Mutating a nanobody against a BON domain-containing protein

Target, a BON domain-containing protein from Acidimicrobiales: MRYEIHVDERIGASSSEWFDGMHITSGSEGTTIAGDVADQSALHGLLDRVRDFGLTVVSVTRVDPDPKERS

Starting nanobody, numbered sequentially along the chain: QVQLVESGGGSVQAGGSLRLSCAASGVIFGINTMGWFRQAPGKQREFVAAIRWRDGSTYYADSVKGRFTITRDNAKNTMYLQMDSLKPEDTAVYYCNAVMRLGEFFRYNYWGQGTQVTVSS

Predicted starting complex, target first:
């Protein structure tokens, strides 16, 4: 399942390795951490790691795959 | 329940150095991570660096990697940020952060009052 986690704080793209290789997009409104998550246990572990960095979780959204990624 | 006291901020010229300190007191037995964030006027708060308290693992924002060094003194429950090769872009209020674990699932954030760092060209 693909998830997007939005946090209030800005963090750099190299933080991808801190979050299991998730894709990091930072902008003026904070940071989105996005990628595939295997199950609910993996989602909870990812959220724990995000919070361990002192980041403020704003939203957690399950999303459809990008249309260009569909075959 | 946790108090964080920052010190060491100030004004320096570009290329200079400063060392920030953050002392934690109160109910501190559950500290998981301590770190530094910064915020310039009109900008979103930015992660700077963090240190995991248990094993000393360090994490740095790309913008400060190689210039800033985070360290800790477990006996004093104090975290330090050595800032070298300072640039005008580093000008901000720097905030100490502590992430406390309560049980397995709960995290609480504690923040210091902030200390101003000003880097002039």
């Amino acid at each position: 399942m693909r998830y997007e986690i939005h946090v209030d704080e800005r963090i750099g793209a190299s933080s991808s390795e801190w979050f299991d290789g998730m894709h990091i997009t930072s902008g003026s409104e904070g940071t989105t951490i996005a990628g595939d998550v295997a199950d609910q246990s993996a989602l909870h572990g990812l959220l724990d790691r995000v919070r361990d960095f002192g980041l403020t979780v704003v939203s957690v959204t399950r999303v459809d795959p990008d249309p260009k990624e569909r075959s | 329940q946790v108090q964080l006291v920052e010190s060491g901020g100030g004004s320096v010229q570009a290329g200079g150095s400063l060392r920030l300190s953050c002392a934690a007191s109160g109910v501190i037995f559950g500290i998981n991570t301590m770190g530094w964030f910064r915020q310039a006027p009109g900008k979103q708060r930015e992660f700077v660096a963090a240190i995991r308290w248990r094993d000393g693992s360090t994490y740095y924002a790309d913008s400060v990697k190689g210039r800033f060094t985070i360290t800790r003194d477990n006996a004093k429950n104090t975290m330090y940020l050595q800032m070298d090769s300072l640039k005008p872009e580093d000008t901000a209020v720097y905030y100490c952060n502590a992430v406390m674990r309560l049980g397995e699932f709960f995290r609480y954030n504690y923040w210091g009052q902030g200390t101003q760092v000003t880097v002039s060209s």

All structures and binding effects here are model predictions, not experimental measurements.

The first design combines N32D, R52E and V99E. In the starting nanobody, Asn32 of CDR1 hydrogen-bonds to target Asp52, Val99 of CDR3 rests against that same aspartate, and Arg52 of CDR2 lies near the like-charged target Arg49. Predicted affinity is far lower, and no reliable binding arrangement emerges. Placing carboxylates beside target Asp52 probably costs more than relieving the arginine repulsion could repay, though the mutations cannot be separated.

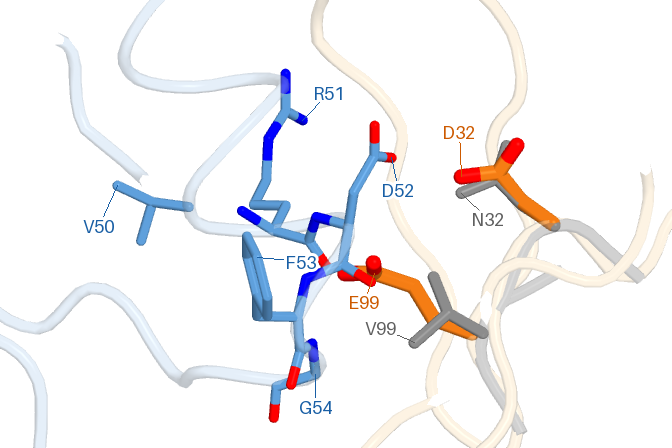
V99E and N32D laid onto the earlier pose by target Val50, Arg51, Asp52, Phe53 and Gly54, with old side chains gray, new ones orange and target residues blue. Throughout, dashed lines are the polar contacts of just the one model drawn; a bond that most other predictions lack is treated as absent in the text.

N97Y, V99R and R107N all fall in CDR3. Asn97 grazes target Phe53 and Gly54, Val99 meets target Asp52, and Arg107 forms a salt bridge with that aspartate while lying against target Asp48 and Arg51. By the model, this design is much less likely to bind, and its placement is uncertain. Losing the salt bridge and crowding the surface with larger side chains could both contribute.

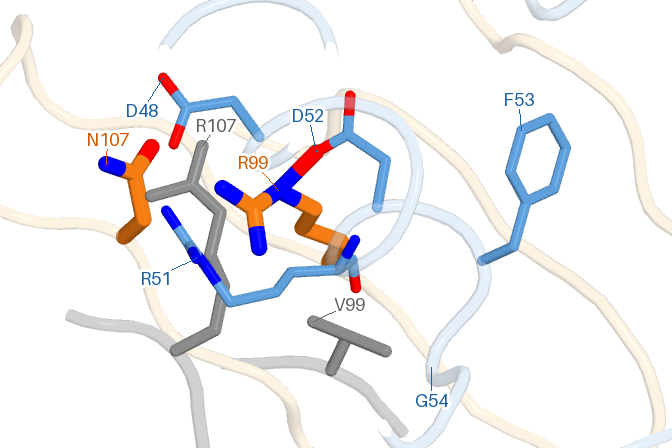
V99R and R107N beside target Asp48, Arg51, Asp52, Phe53 and Gly54.

F105R replaces a CDR3 phenylalanine that only brushes target Arg51. Predicted affinity is higher, and this design becomes the parent sequence for further mutations. Arg105 makes light contact with target His44, Asp48 and Arg51. Such glancing contacts explain little, but a positive charge plausibly suits a helix that presents Asp48 and Asp52.

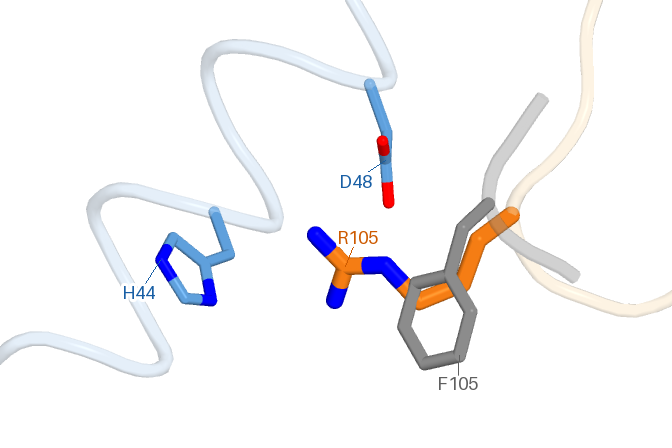
F105R with target His44 and Asp48.

G30L adds a side chain at a CDR1 position with no persistent target contact. The mutation is computed to be roughly neutral and is not kept. The leucine does not engage the target either, which probably explains the indifference.

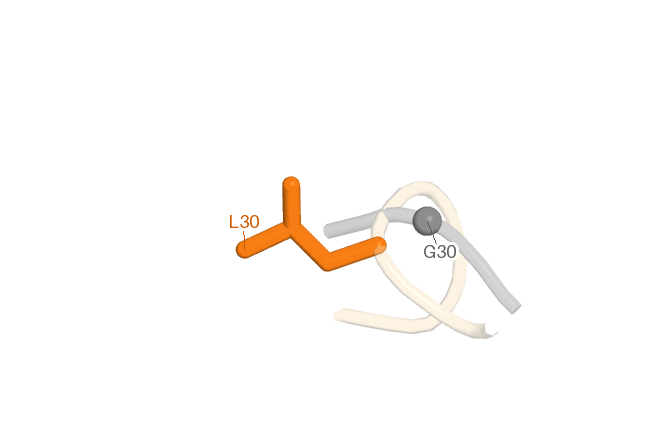
G30L, with no target residue near enough to be drawn.

The next design carries G103S, R105F and R107I. Binder Gly103 makes no lasting contact, Arg105 skims target His44, Asp48 and Arg51, and Arg107 holds its salt bridge to target Asp52. The result is expected to be a much weaker binder. The nanobody repositions: Phe105 and Ile107 form backbone hydrogen bonds with target Arg10, and Ile107 also bonds to the backbone of target Gly12 and leans on Glu9 and Phe53. Ser103 stays unengaged. Stripping these arginines from CDR3 may release it from the target's aspartates, and the new contacts apparently do not compensate.

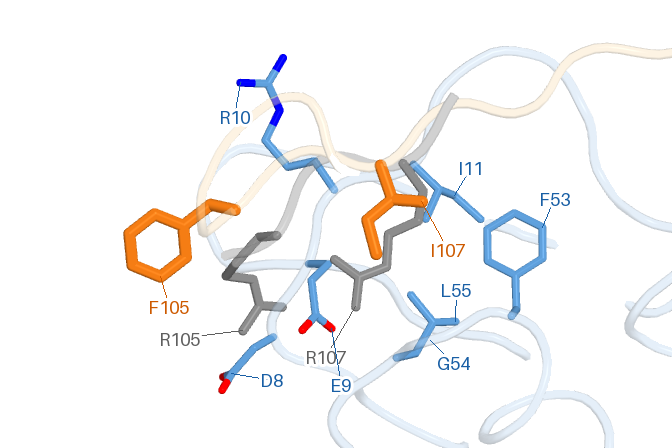
R107I and R105F, with the old binder laid onto the new pose, by target Asp8, Glu9, Arg10, Ile11, Phe53, Gly54 and Leu55.

N32P, Y59M and N97T span the three CDRs. Asn32 hydrogen-bonds to target Asp52, Tyr59 sits against target Trp18 and Phe53, and Asn97 just reaches target Phe53 and Gly54. The combination is computed to be strongly unfavorable. In a shifted pose, Pro32 touches target Asp52, Met59 meets target Ser15, Trp18 and Phe53, and Thr97 has no stable partner. Binder Thr33, Ala50 and Arg52 gain contacts with the target's aromatic pair, but framework Gln44 and Arg45 lose their hydrogen bonds to the backbone of target Asp8 and Arg10. Loosening the hold on that loop seems a poor trade.

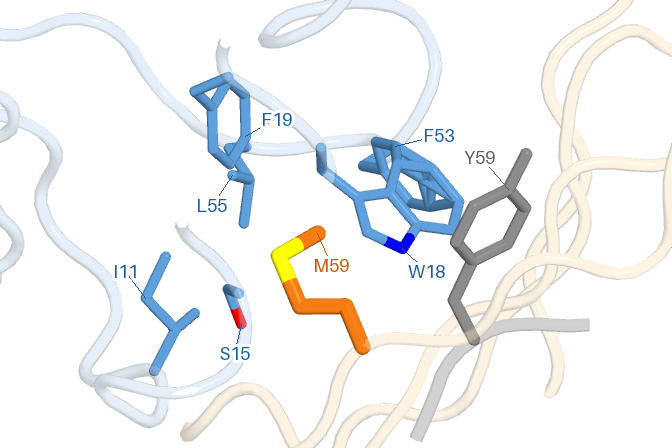
Y59M among target Ile11, Ser15, Trp18, Phe19, Phe53 and Leu55.

T33V, R101S and R107P come next. Thr33 hydrogen-bonds to the backbone of target Asp52, Arg107 pairs with its carboxylate, and Arg101 has no consistent contact in the parent sequence. Predicted affinity is much lower, with no well-defined complex. Valine lacks threonine's hydroxyl, and proline removes a charge while constraining the loop, so the grip on Asp52 is probably weakened from both sides.

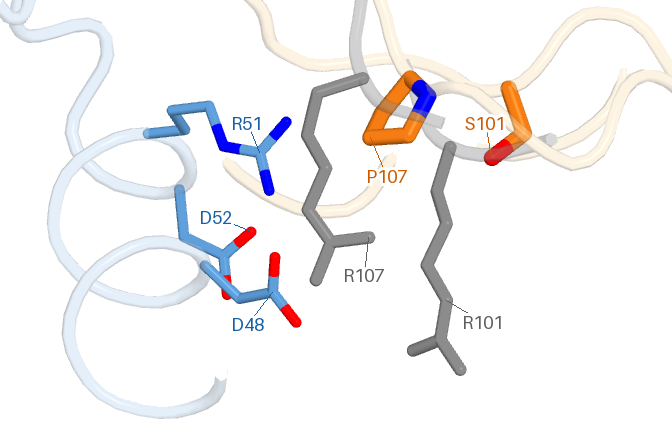
R107P and R101S laid onto the earlier pose, near target Asp48, Arg51 and Asp52.

Y59R alone changes the CDR2 tyrosine that lies against target Trp18 and Phe53. The model finds this design far less likely to bind. The nanobody moves, leaving Arg59 without a lasting target contact. The likely reading is that this hydrophobic patch prefers a rigid aromatic ring to a flexible chain, especially a charged one.

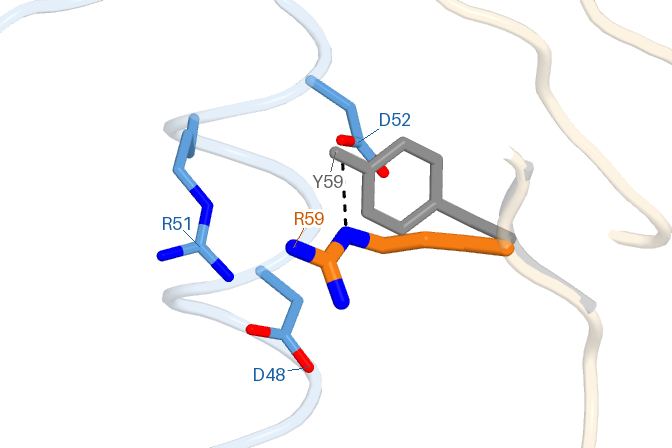
Y59R, with the old binder laid onto the new pose, and target Asp48, Arg51 and Asp52.

N32Y, Y59N and V99I alter Asn32 and Val99, both touching target Asp52, and Tyr59 on the target's aromatic patch. A far weaker binder is expected, and the model cannot place it with confidence. Asparagine would cover little of the patch, and added bulk could crowd Asp52, but no single mutation can be blamed.

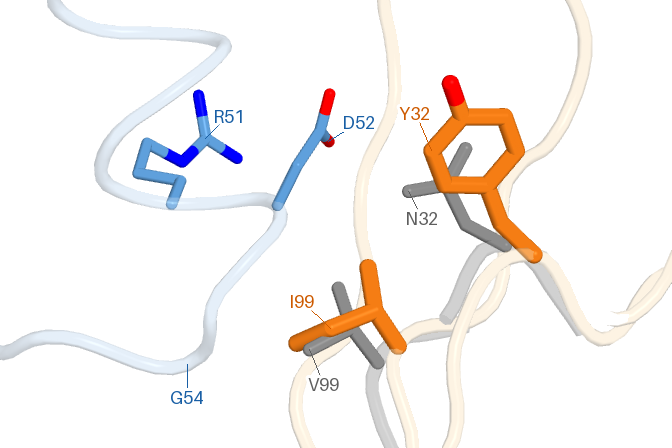
V99I and N32Y next to target Arg51, Asp52 and Gly54.

In the design with N32Q, T33G and N109S, the outgoing Asn32 and Thr33 hydrogen-bond to target Asp52, while Asn109 of CDR3 lightly touches target Gly54. This set is computed to be highly unfavorable and yields no dependable pose. Glycine removes the threonine hydroxyl and glutamine moves the amide outward, which may together undo the hydrogen bonding of CDR1.

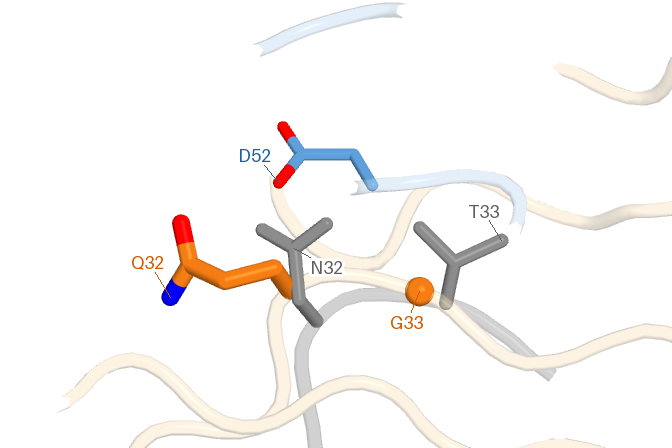
N32Q and T33G with target Asp52.

T33I, Y59K and V99L replace Thr33 and Val99, which contact target Asp52, and Tyr59, which covers target Trp18 and Phe53. Predicted affinity is far lower, and the binding mode is unresolved. The chemistry looks mismatched at both sites, with larger hydrocarbon groups beside a carboxylate and a charge facing hydrophobic rings.

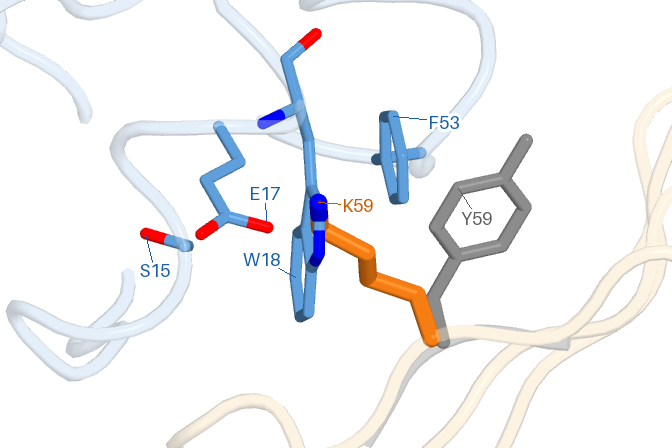
Y59K laid onto the earlier pose, by target Ser15, Glu17, Trp18 and Phe53.

N97A trims the asparagine at the base of CDR3, which has only marginal contact with target Phe53 and Gly54. By the model, the design is much less likely to bind. Ala97 no longer reaches the target, binder Gln44 loses its hydrogen bond to the backbone of target Asp8, and binder Arg107 comes away from target Asp48. The asparagine's own contacts hardly explain so large an effect. It may support the surrounding geometry, which would also fit the designs containing tyrosine or threonine here.

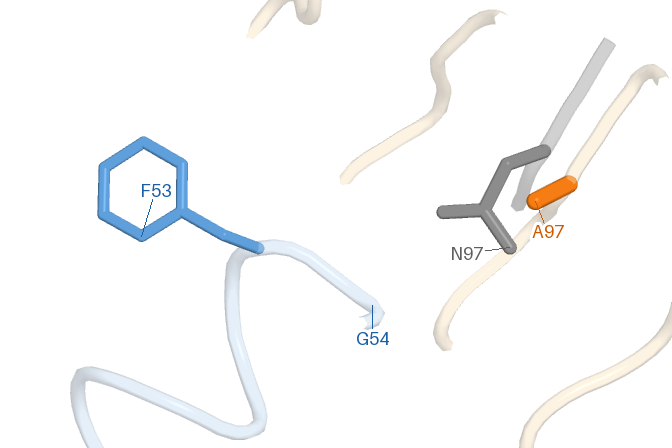
N97A beside target Phe53 and Gly54.

N32H, R52N and F106E are made together. Asn32 hydrogen-bonds to target Asp52, whereas binder Arg52 and Phe106 have no regular target contact in the parent sequence. This design is expected to be a stronger binder and becomes the parent sequence, with F105R retained. His32 rests against target Asp52 in place of the hydrogen bond, and binder Asn52 and Glu106 remain out of contact. These contacts do not account for the gain. Histidine may fit better, or the altered charges may act indirectly, but the credit belongs to the set.

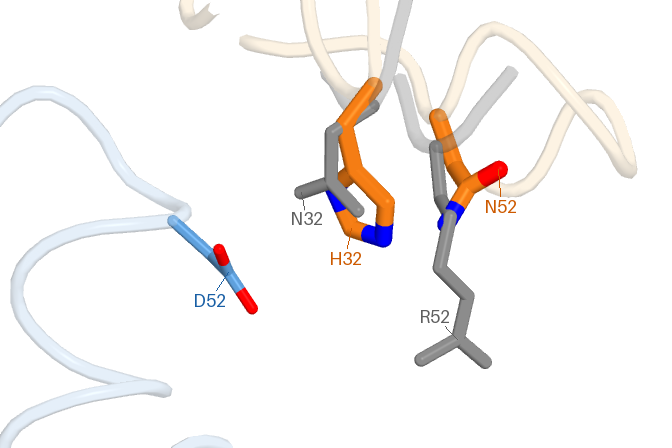
N32H and R52N in the binder, with target Asp52.

V99I, E104R and R107T rework CDR3. Val99 touches target Asp52, Glu104 grazes target Asp48, and Arg107 bridges to Asp52 while lying against Asp48 and the like-charged target Arg51. The mutations are computed to be very unfavorable, with no convincing docked arrangement. An arginine at binder position 104 might seem to suit Asp48, but it apparently cannot offset the lost bridge and any crowding from isoleucine.

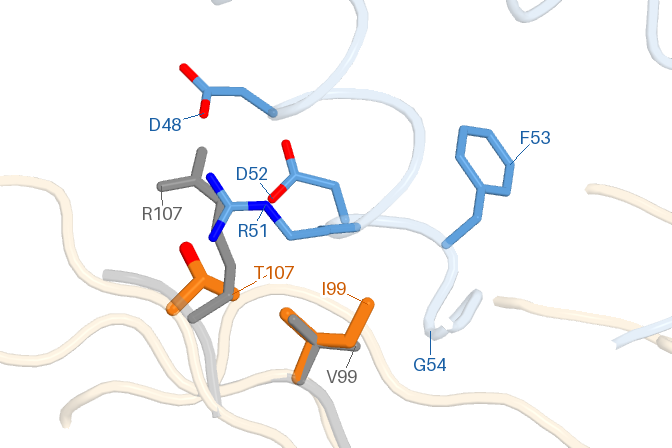
R107T and V99I laid onto the earlier pose, near target Asp48, Arg51, Asp52, Phe53 and Gly54.

Another design joins T33D, Y59R and N109T. Thr33 bonds to the backbone of target Asp52, Tyr59 lies on the target's aromatic pair, and Asn109 now sits against target Gly54. Predicted affinity is much lower, and the model settles on no clear pose. Y59R was very costly alone in the previous parent sequence and could suffice, while a carboxylate near Asp52 probably adds repulsion.

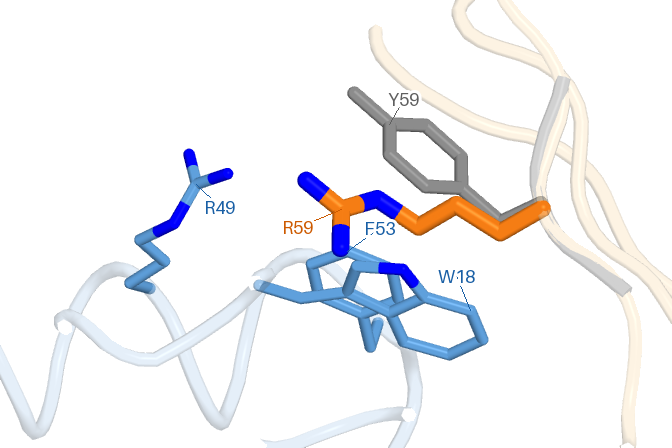
Y59R laid onto the earlier pose, with target Trp18, Arg49 and Phe53.

R107T by itself replaces the arginine that runs along target Asp48 and Arg51 and pairs with Asp52. The design is expected to be a far weaker binder. Thr107 only skims target Arg51, and framework Glu46 loses contact with target Arg10. Arginine's reach and charge thus seem to outweigh any repulsion from Arg51, consistent with the designs containing asparagine, isoleucine or proline here.

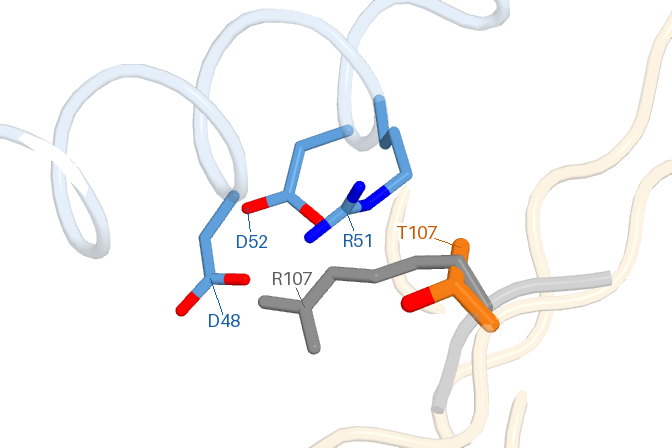
R107T facing target Asp48, Arg51 and Asp52.

V99Q puts a longer, polar side chain where valine abuts target Asp52. Binding is far less likely by the model, which gives no trustworthy complex. The space probably suits a compact nonpolar residue. Designs with glutamate, arginine, isoleucine or leucine here agree with a tight size limit, although each carried other mutations.

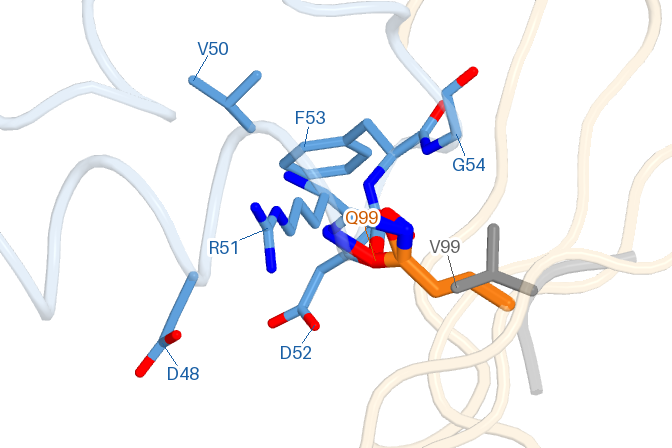
V99Q among target Asp48, Val50, Arg51, Asp52, Phe53 and Gly54.

The best design overall carries N32H, R52N, F105R and F106E, and has a confidently modelled interface and higher predicted affinity than the start: QVQLVESGGGSVQAGGSLRLSCAASGVIFGIHTMGWFRQAPGKQREFVAAINWRDGSTYYADSVKGRFTITRDNAKNTMYLQMDSLKPEDTAVYYCNAVMRLGERERYNYWGQGTQVTVSS

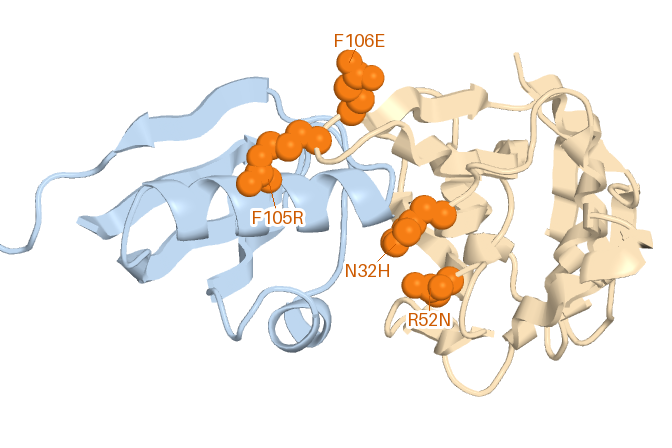
The whole final complex, with the target pale blue, the binder pale orange and side chains that differ from the start as orange spheres.

The predictions favor a binder that surrounds target Asp52 and brings positive charge to its helix. In the best design, binder Arg107 and Arg101 form salt bridges with Asp52, while Arg105 bridges to target Asp48 and makes a backbone hydrogen bond with target Arg51. Binder His32 and Val99 press against Asp52, and Thr33 hydrogen-bonds to its backbone. Single mutations support arginine at binder positions 105 and 107, a compact valine at 99, asparagine at 97, and an aromatic Tyr59 against target Trp18 and Phe53. The case for His32 and Thr33 rests on combined mutations.

The modelled interface also draws on the untouched framework. Binder Arg45 and Phe47 pair backbone to backbone with target Arg10, Phe47 reaches target Ile11, Trp18 and Phe53, and binder Phe37 covers target Glu9, Gly54 and Leu55. The predictions favor preserving that footing, and they argue against acidic residues directly beside target Asp52, extra bulk at binder position 99, a charged replacement for Tyr59, and giving up Asn97 or Arg107.